# Mutations in a minibinder against an archaeal cation efflux protein

The target was an archaeal cation efflux protein cytoplasmic domain-containing protein.

Target sequence: MEDDHDEIHLAMHREADELGKFASHLDISSTRPMTQEEVVRFLDELLYQITKECMEHGADLVGHVKAFLRSESGGMSASLIDINKRSNVTHDFSHGATFQEGDLTLHVIVHGIWDDVVKDCSLAAMARVFDQFEIKYEVLKFHYDTEKSIAHHYK

Starting binder sequence: MESIKDQIIEVLEEFAKEVHDPELKKILVFVYDEVEEAFEEVEDEEEEEEALEEFLSYLKEIAENLEDNGKPEHAEVINELVEFVEELIEELR

Structure prediction before any mutation:
Amino acid sequence: MEDDHDEIHLAMHREADELGKFASHLDISSTRPMTQEEVVRFLDELLYQITKECMEHGADLVGHVKAFLRSESGGMSASLIDINKRSNVTHDFSHGATFQEGDLTLHVIVHGIWDDVVKDCSLAAMARVFDQFEIKYEVLKFHYDTEKSIAHHYK
Amino acid sequence: MESIKDQIIEVLEEFAKEVHDPELKKILVFVYDEVEEAFEEVEDEEEEEEALEEFLSYLKEIAENLEDNGKPEHAEVINELVEFVEELIEELR
Repeated sequence: MEDDHDEIHLAMHREADELGKFASHLDISSTRPMTQEEVVRFLDELLYQITKECMEHGADLVGHVKAFLRSESGGMSASLIDINKRSNVTHDFSHGATFQEGDLTLHVIVHGIWDDVVKDCSLAAMARVFDQFEIKYEVLKFHYDTEKSIAHHYK
Repeated sequence: MESIKDQIIEVLEEFAKEVHDPELKKILVFVYDEVEEAFEEVEDEEEEEEALEEFLSYLKEIAENLEDNGKPEHAEVINELVEFVEELIEELR
């Protein structure tokens, strides 16, 4: 009944293993040059819609939803931890630079739904937001493949 | 010789031992997961510092959010971790 450090460590690890996760790496391109402000709006909307979709399908707490955009004009990083607040977006684009092509990395971590539901929600929200901003995309990699991770990881 | 990742995890475990609020406990689990992911692909000291800076930014966002949601006592717990991570970054420089 007395707790010790080993039991606390194991409990935290088990709870982290039960989080719902999705991550992907994509090539993206816009049909026309986008201003920095338009790209910020795109990332903000993307993270919000992913989060909203997860919450509507049973997620009860947001851990971290983040995007990293890389391009010739620079990079952008967006982070959302509370659906009721705007994303925190930072970037180092050159003044006046525009975006047209780059790569995007997405990470979604929530509580209350499992990886397969998080993936389906994320993909649905992505399809809508990319269409809304007239951005084409190609998924290059999915990061969290839970059905294969046990067989291929030395953990 | 204890890695930076392991030092952060040890501090998190000490906080988890003392925290009783269910919401803050869950936040600490998210923070734990973020540490594990941030250092997963780190190969050199430059990448280690970048991982720490990204993690620090996440912690500060959490603390600000807790204050905005009327939970300054929870924010203080996260800010202790912020200070610890800031010290680790200074040691790398």

All structures and binding outcomes here were computed, and none was measured by experiment.

## Trial 1: Tyr32Trp + Glu34Arg

The model reported essentially unaltered binding for Tyr32Trp + Glu34Arg, so the starting design remained the running best. In binder helix 2, Trp32 kept tyrosine's contacts with target Met12, His13 and Ala16 and added His9. Arg34 gave up a hydrogen bond to target His64 and replaced a salt bridge to Lys66 with a close approach of like charges. A gain and a loss may have cancelled.

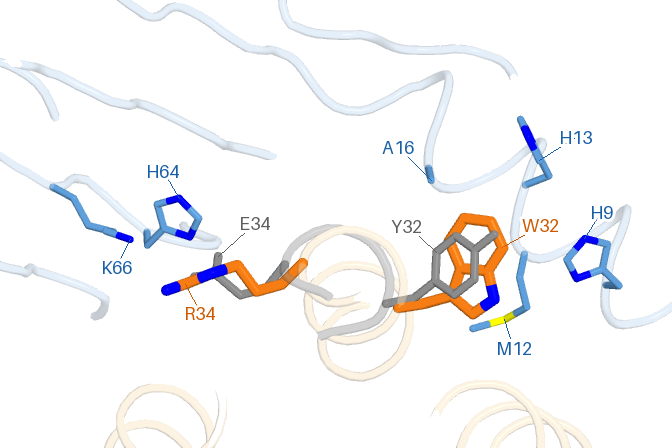
Tyr32Trp + Glu34Arg near target Met12, His13, His64 and Lys66, with old side chains gray, new ones orange and target residues blue. In every panel, a dashed line is a polar contact in that particular model; the text goes by what most predictions agree on, which may be fewer bonds.

## Trial 2: Glu13Tyr + Glu61Met

Predicted affinity for the Glu13Tyr + Glu61Met variant stayed about the same. Tyr13, in binder helix 1, exchanged a hydrogen bond to target His9 for packing against Ile8 and Met12. Met61, in helix 3, lay against target Ser79 and Ile81 without glutamate's hydrogen bond to the serine.

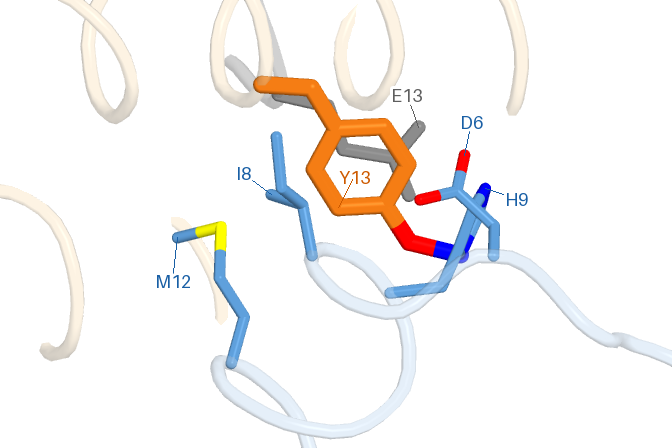
Glu13Tyr beside target Ile8, His9 and Met12.

## Trial 3: Glu41Val

The computed effect of Glu41Val on binding was neutral. Neither side chain at this binder loop position made lasting contact with the target, which probably explained the indifference.

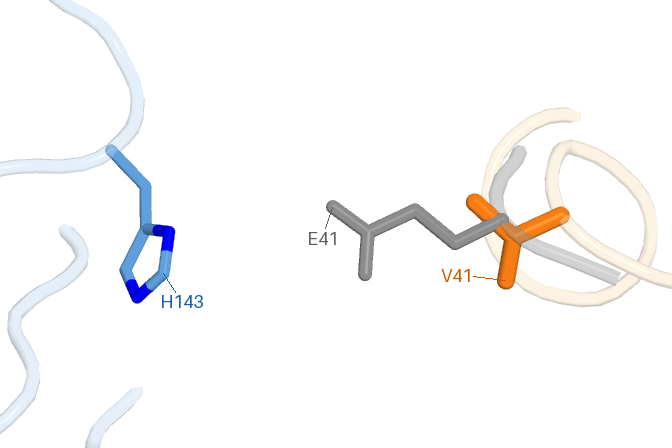
Glu41Val with target His143.

## Trial 4: Glu61Met

For Glu61Met alone, the model indicated little change in binding. Methionine again traded the hydrogen bond to target Ser79 for packing and kept contact with Ile81. This patch, part polar and part hydrophobic, seemed to accept either chemistry.

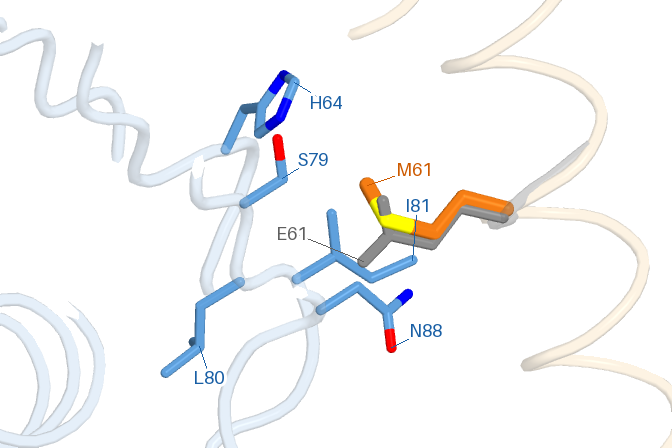
Glu61Met beside target Ser79 and Ile81.

## Trial 5: Glu13Phe

Predicted affinity for the Glu13Phe variant held level. The ring spread across target His5, Ile8, His9 and Met12, but the hydrogen bond to His9 disappeared. As with tyrosine, new packing may only have repaid the lost polar interaction.

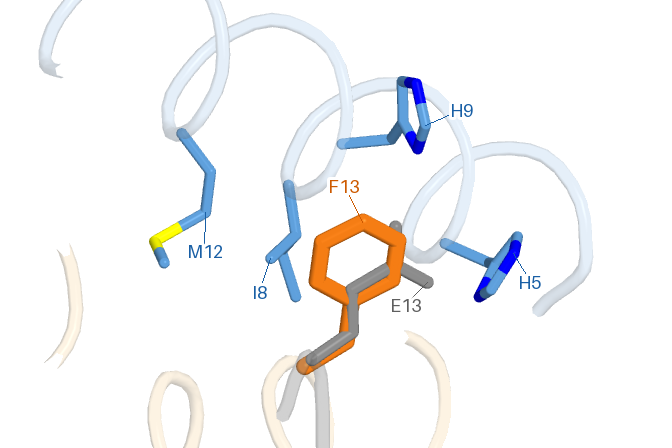
Glu13Phe against target His5, Ile8, His9 and Met12.

## Trial 6: Asp33Leu

Asp33Leu had a neutral effect on modelled binding, leaving the starting design as the running best. In binder helix 2, aspartate had touched target Leu19 and formed a salt bridge with Lys21. Leucine instead rested against Lys21 and Ile109, apparently an even exchange of charge pairing for hydrophobic contact.

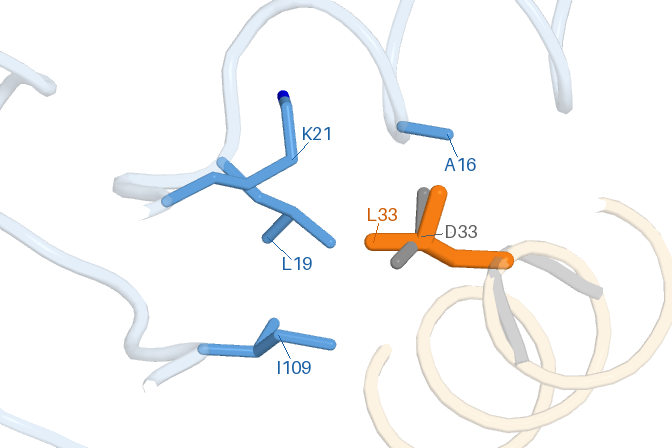
Asp33Leu among target Ala16, Leu19, Lys21 and Ile109.

## Trial 7: Lys25Tyr + Lys26Leu

The model reported improved binding for Lys25Tyr + Lys26Leu, and this variant became the running best. In binder helix 2, Tyr25 reached target Glu15, whereas lysine had lacked a steady partner. Leu26 kept the contact with target Leu61 and added His111, which binder Phe30 now also touched. Leucine plausibly suited this patch because it could be buried without the cost of desolvating a charge, but neither mutation was tested alone.

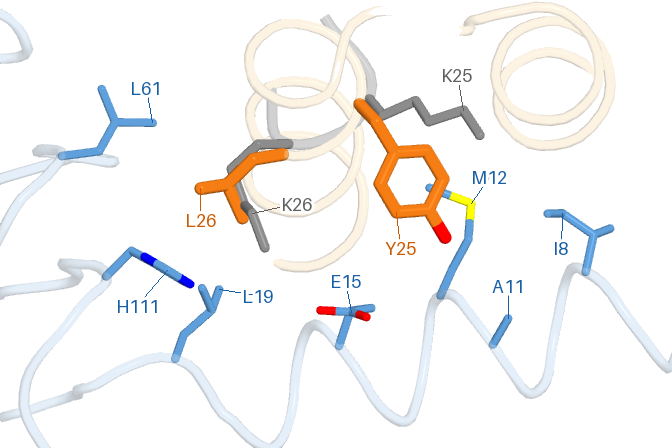
Lys25Tyr + Lys26Leu near target Glu15, Leu61 and His111.

## Trial 8: Asn65Asp

Predicted affinity for the Asn65Asp variant fell sharply. Asn65, in binder helix 3, had lain against target Asp82. Aspartate instead formed a salt bridge with target Lys66, hydrogen-bonded to Ser79 and touched Ile81, while binder Glu34 lost its hydrogen bond to target His64. Repulsion from Asp82 may have pushed the binder into a poorer position despite the new bonds.

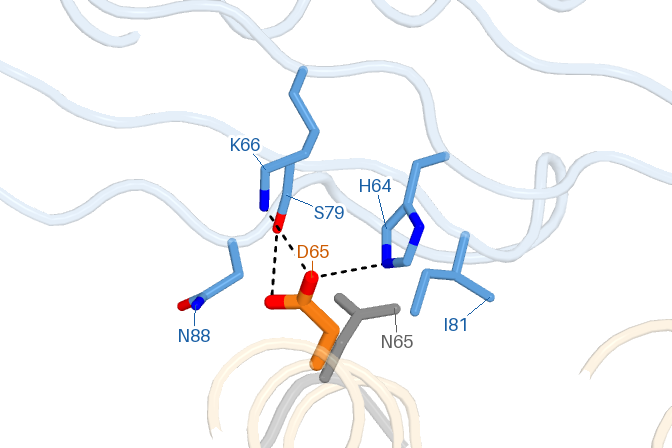
Asn65Asp near target Lys66, Ser79 and Ile81, with the old binder superimposed on the new pose.

## Trial 9: Phe30Met + Glu37Ile

The computed effect of Phe30Met + Glu37Ile, both in binder helix 2, was strongly negative. Phe30 had nestled among target Leu19, Leu61, Val62, Gly63, Ile109, Val110 and His111, of which methionine retained only Leu19 and Gly63. Glu37 had merely grazed target Lys21, His107 and Ile109, and isoleucine found no stable partner. Loss of the ring seemed the likelier cause, though this trial could not separate the two.

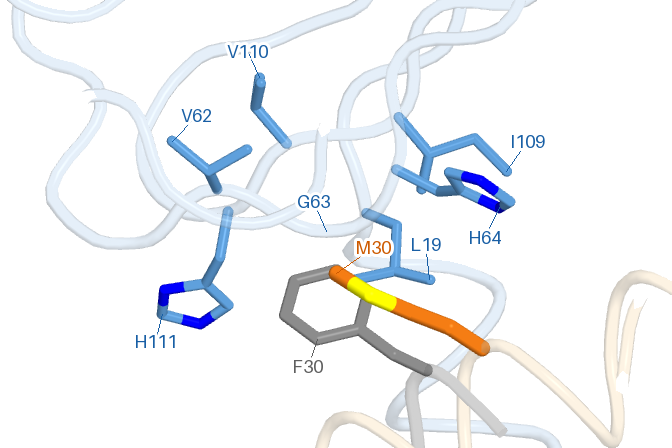
Phe30Met among target Leu19, Gly63, Ile109 and His111.

## Trial 10: Phe30Trp + Glu64Lys

For Phe30Trp + Glu64Lys, the model indicated severely impaired binding. The binder could no longer be placed reliably, so no new contacts could be read. Tryptophan may have been too bulky for the phenylalanine pocket. The charge reversal in helix 3 could also have contributed, since Glu64 had brushed target Lys85.

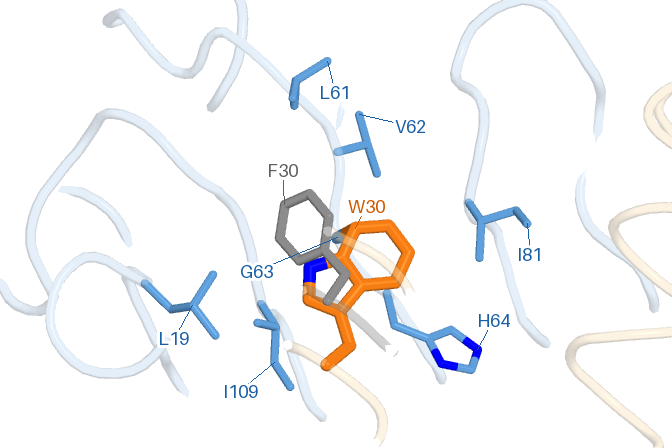
Phe30Trp with target Leu19, Leu61, Gly63 and Ile109.

## Trial 11: Glu14Arg + Leu26Tyr

Predicted affinity for the Glu14Arg + Leu26Tyr variant barely moved, and neither mutation was kept. In binder helix 1, Arg14 lost only a glancing contact with target His5. Tyr26 preserved leucine's contacts with target Leu61 and His111 and added Glu15, suggesting room for either an aliphatic or an aromatic side chain.

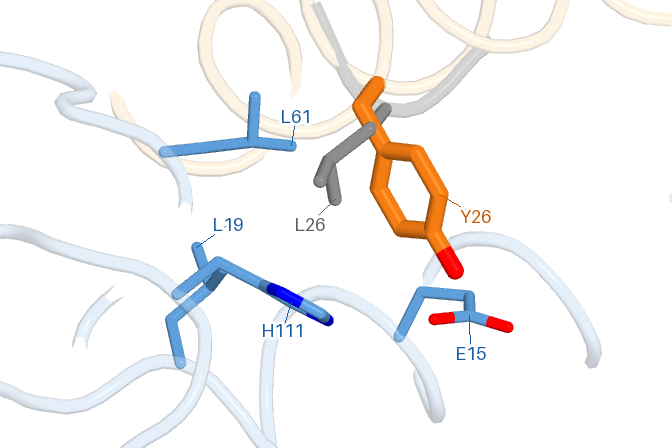
Leu26Tyr beside target Glu15, Leu61 and His111.

## Trial 12: Tyr32Trp

The effect of Tyr32Trp on predicted binding was positive, and it joined Tyr25 and Leu26 in the running best. Both rings touched target His9, Met12, His13 and Ala16, so the contacts alone did not explain the gain, although the larger indole may have covered this helical face more fully. Elsewhere, binder Glu13 gained target Met12, while Tyr25 left Glu15 and Glu34 lost its hydrogen bond to His64. Glu34Arg might have masked the benefit in trial 1, but that variant also lacked Tyr25 and Leu26.

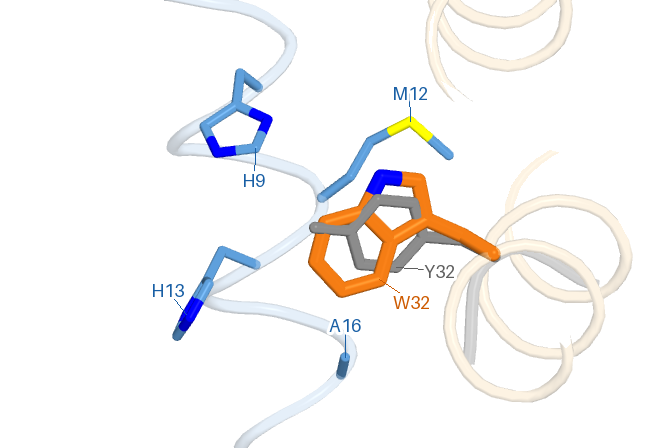
Tyr32Trp against target His9, Met12, His13 and Ala16.

## Trial 13: Glu41Asn

The model reported essentially unaltered binding for Glu41Asn, which was not retained. Like glutamate and valine, asparagine in this binder loop formed no persistent contact with the target.

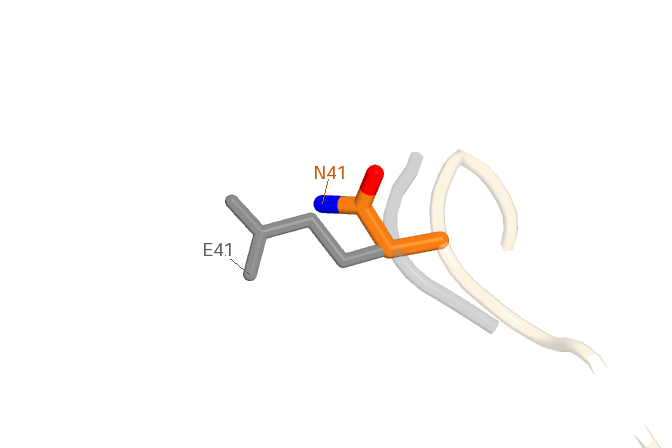
Glu41Asn, with no target residue near enough to draw.

## Trial 14: Tyr58Asn

Predicted affinity for the Tyr58Asn variant dropped steeply. Tyr58, in binder helix 3, had packed against target His64 and Ile81, whereas the smaller asparagine offered only a hydrogen bond to Lys66. Binder Phe30 also lost target Leu19, Leu61 and Val62, suggesting that the tyrosine had helped to hold the phenylalanine in its pocket.

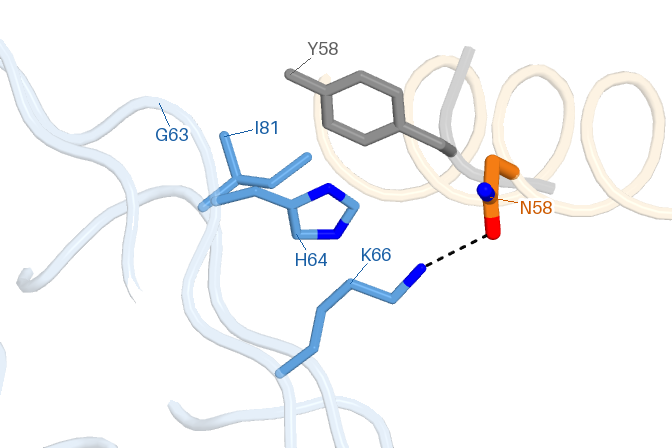
Tyr58Asn near target His64, Lys66 and Ile81.

## Trial 15: Asp33Trp + Asp68Glu

Asp33Trp + Asp68Glu had a neutral effect on computed binding, and the running best stood. Trp33 lay against target Ala16, Lys21 and Ile109, but Lys21 lost its salt bridges to binder positions 33 and 37. Packing again appeared to offset lost charge pairing. In helix 3, Glu68 preserved aspartate's salt bridge to target Lys85.

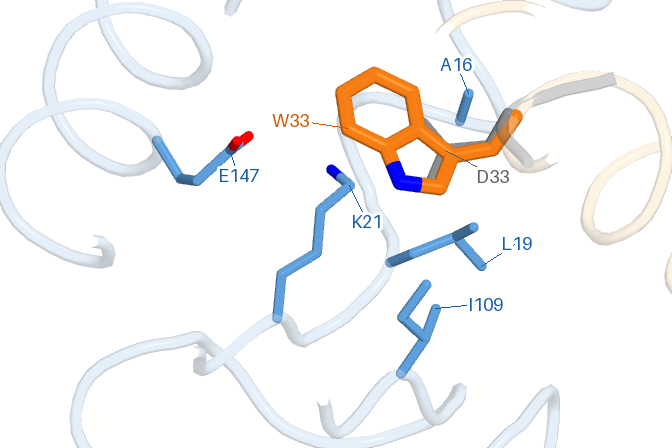
Asp33Trp among target Ala16, Leu19, Lys21 and Ile109.

## Trial 16: Phe30Met

For Phe30Met alone, the model indicated greatly impaired binding. Methionine touched only target Gly63 and His64, abandoning the pocket's leucines, valines and isoleucine, and binder Glu37 lost its bonds to target Lys21 and Tyr144. The mutation was thus damaging without Glu37Ile, probably because a flexible chain could not fill the space occupied by a flat ring.

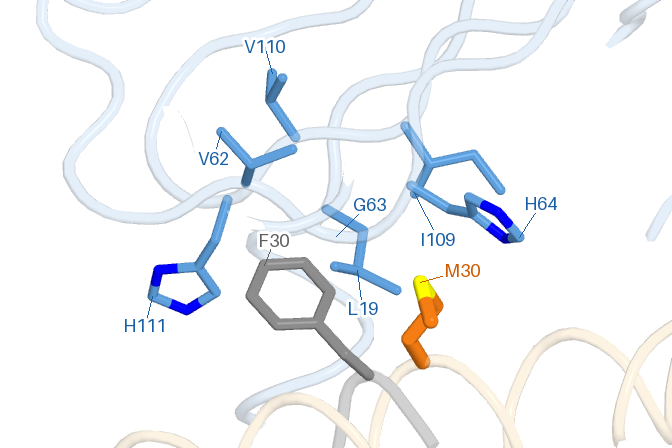
Phe30Met with target Leu19, Gly63, His64 and Ile109.

## The final design

The overall best design, from trial 12, carried Lys25Tyr + Lys26Leu + Tyr32Trp. It was predicted to bind far better than the starting design, with a confidently modelled interface.

Final binder sequence: MESIKDQIIEVLEEFAKEVHDPELYLILVFVWDEVEEAFEEVEDEEEEEEALEEFLSYLKEIAENLEDNGKPEHAEVINELVEFVEELIEELR

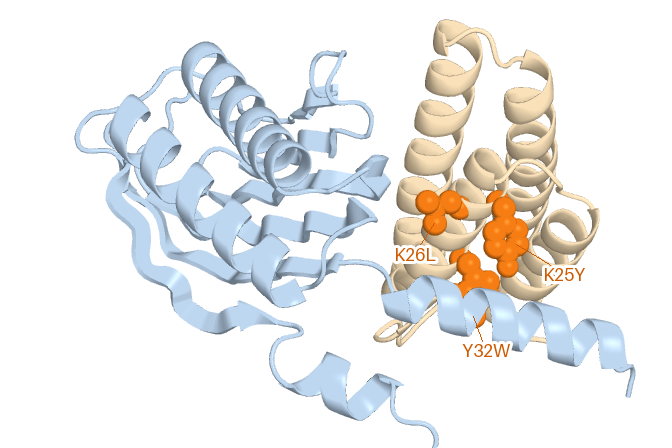
The final complex, with the target pale blue, the binder pale orange and the side chains of Lys25Tyr + Lys26Leu + Tyr32Trp as orange spheres.

## What the predictions favored

The predictions favored an interface carried by aromatic side chains on binder helices 2 and 3: Phe30 in the pocket around target Leu19, Leu61 and Ile109, Tyr58 against target His64 and Ile81, and Trp32 along the target helix bearing Met12. They also favored uncharged packing residues at binder positions 25 and 26, taken as a pair, although only Leu26 kept steady contact in the final design. Beside target Asp82, neutral Asn65 was preferred to aspartate.

Binder positions 13, 33 and 61 accepted hydrophobic replacements without predicted gain, and loop position 41 made little difference. The changes to avoid were methionine at position 30, a small polar residue in place of Tyr58 and a negative charge at position 65. Tryptophan at position 30 and a positive charge at position 34, near target Lys66, were also suspect, though each was tested only alongside another mutation.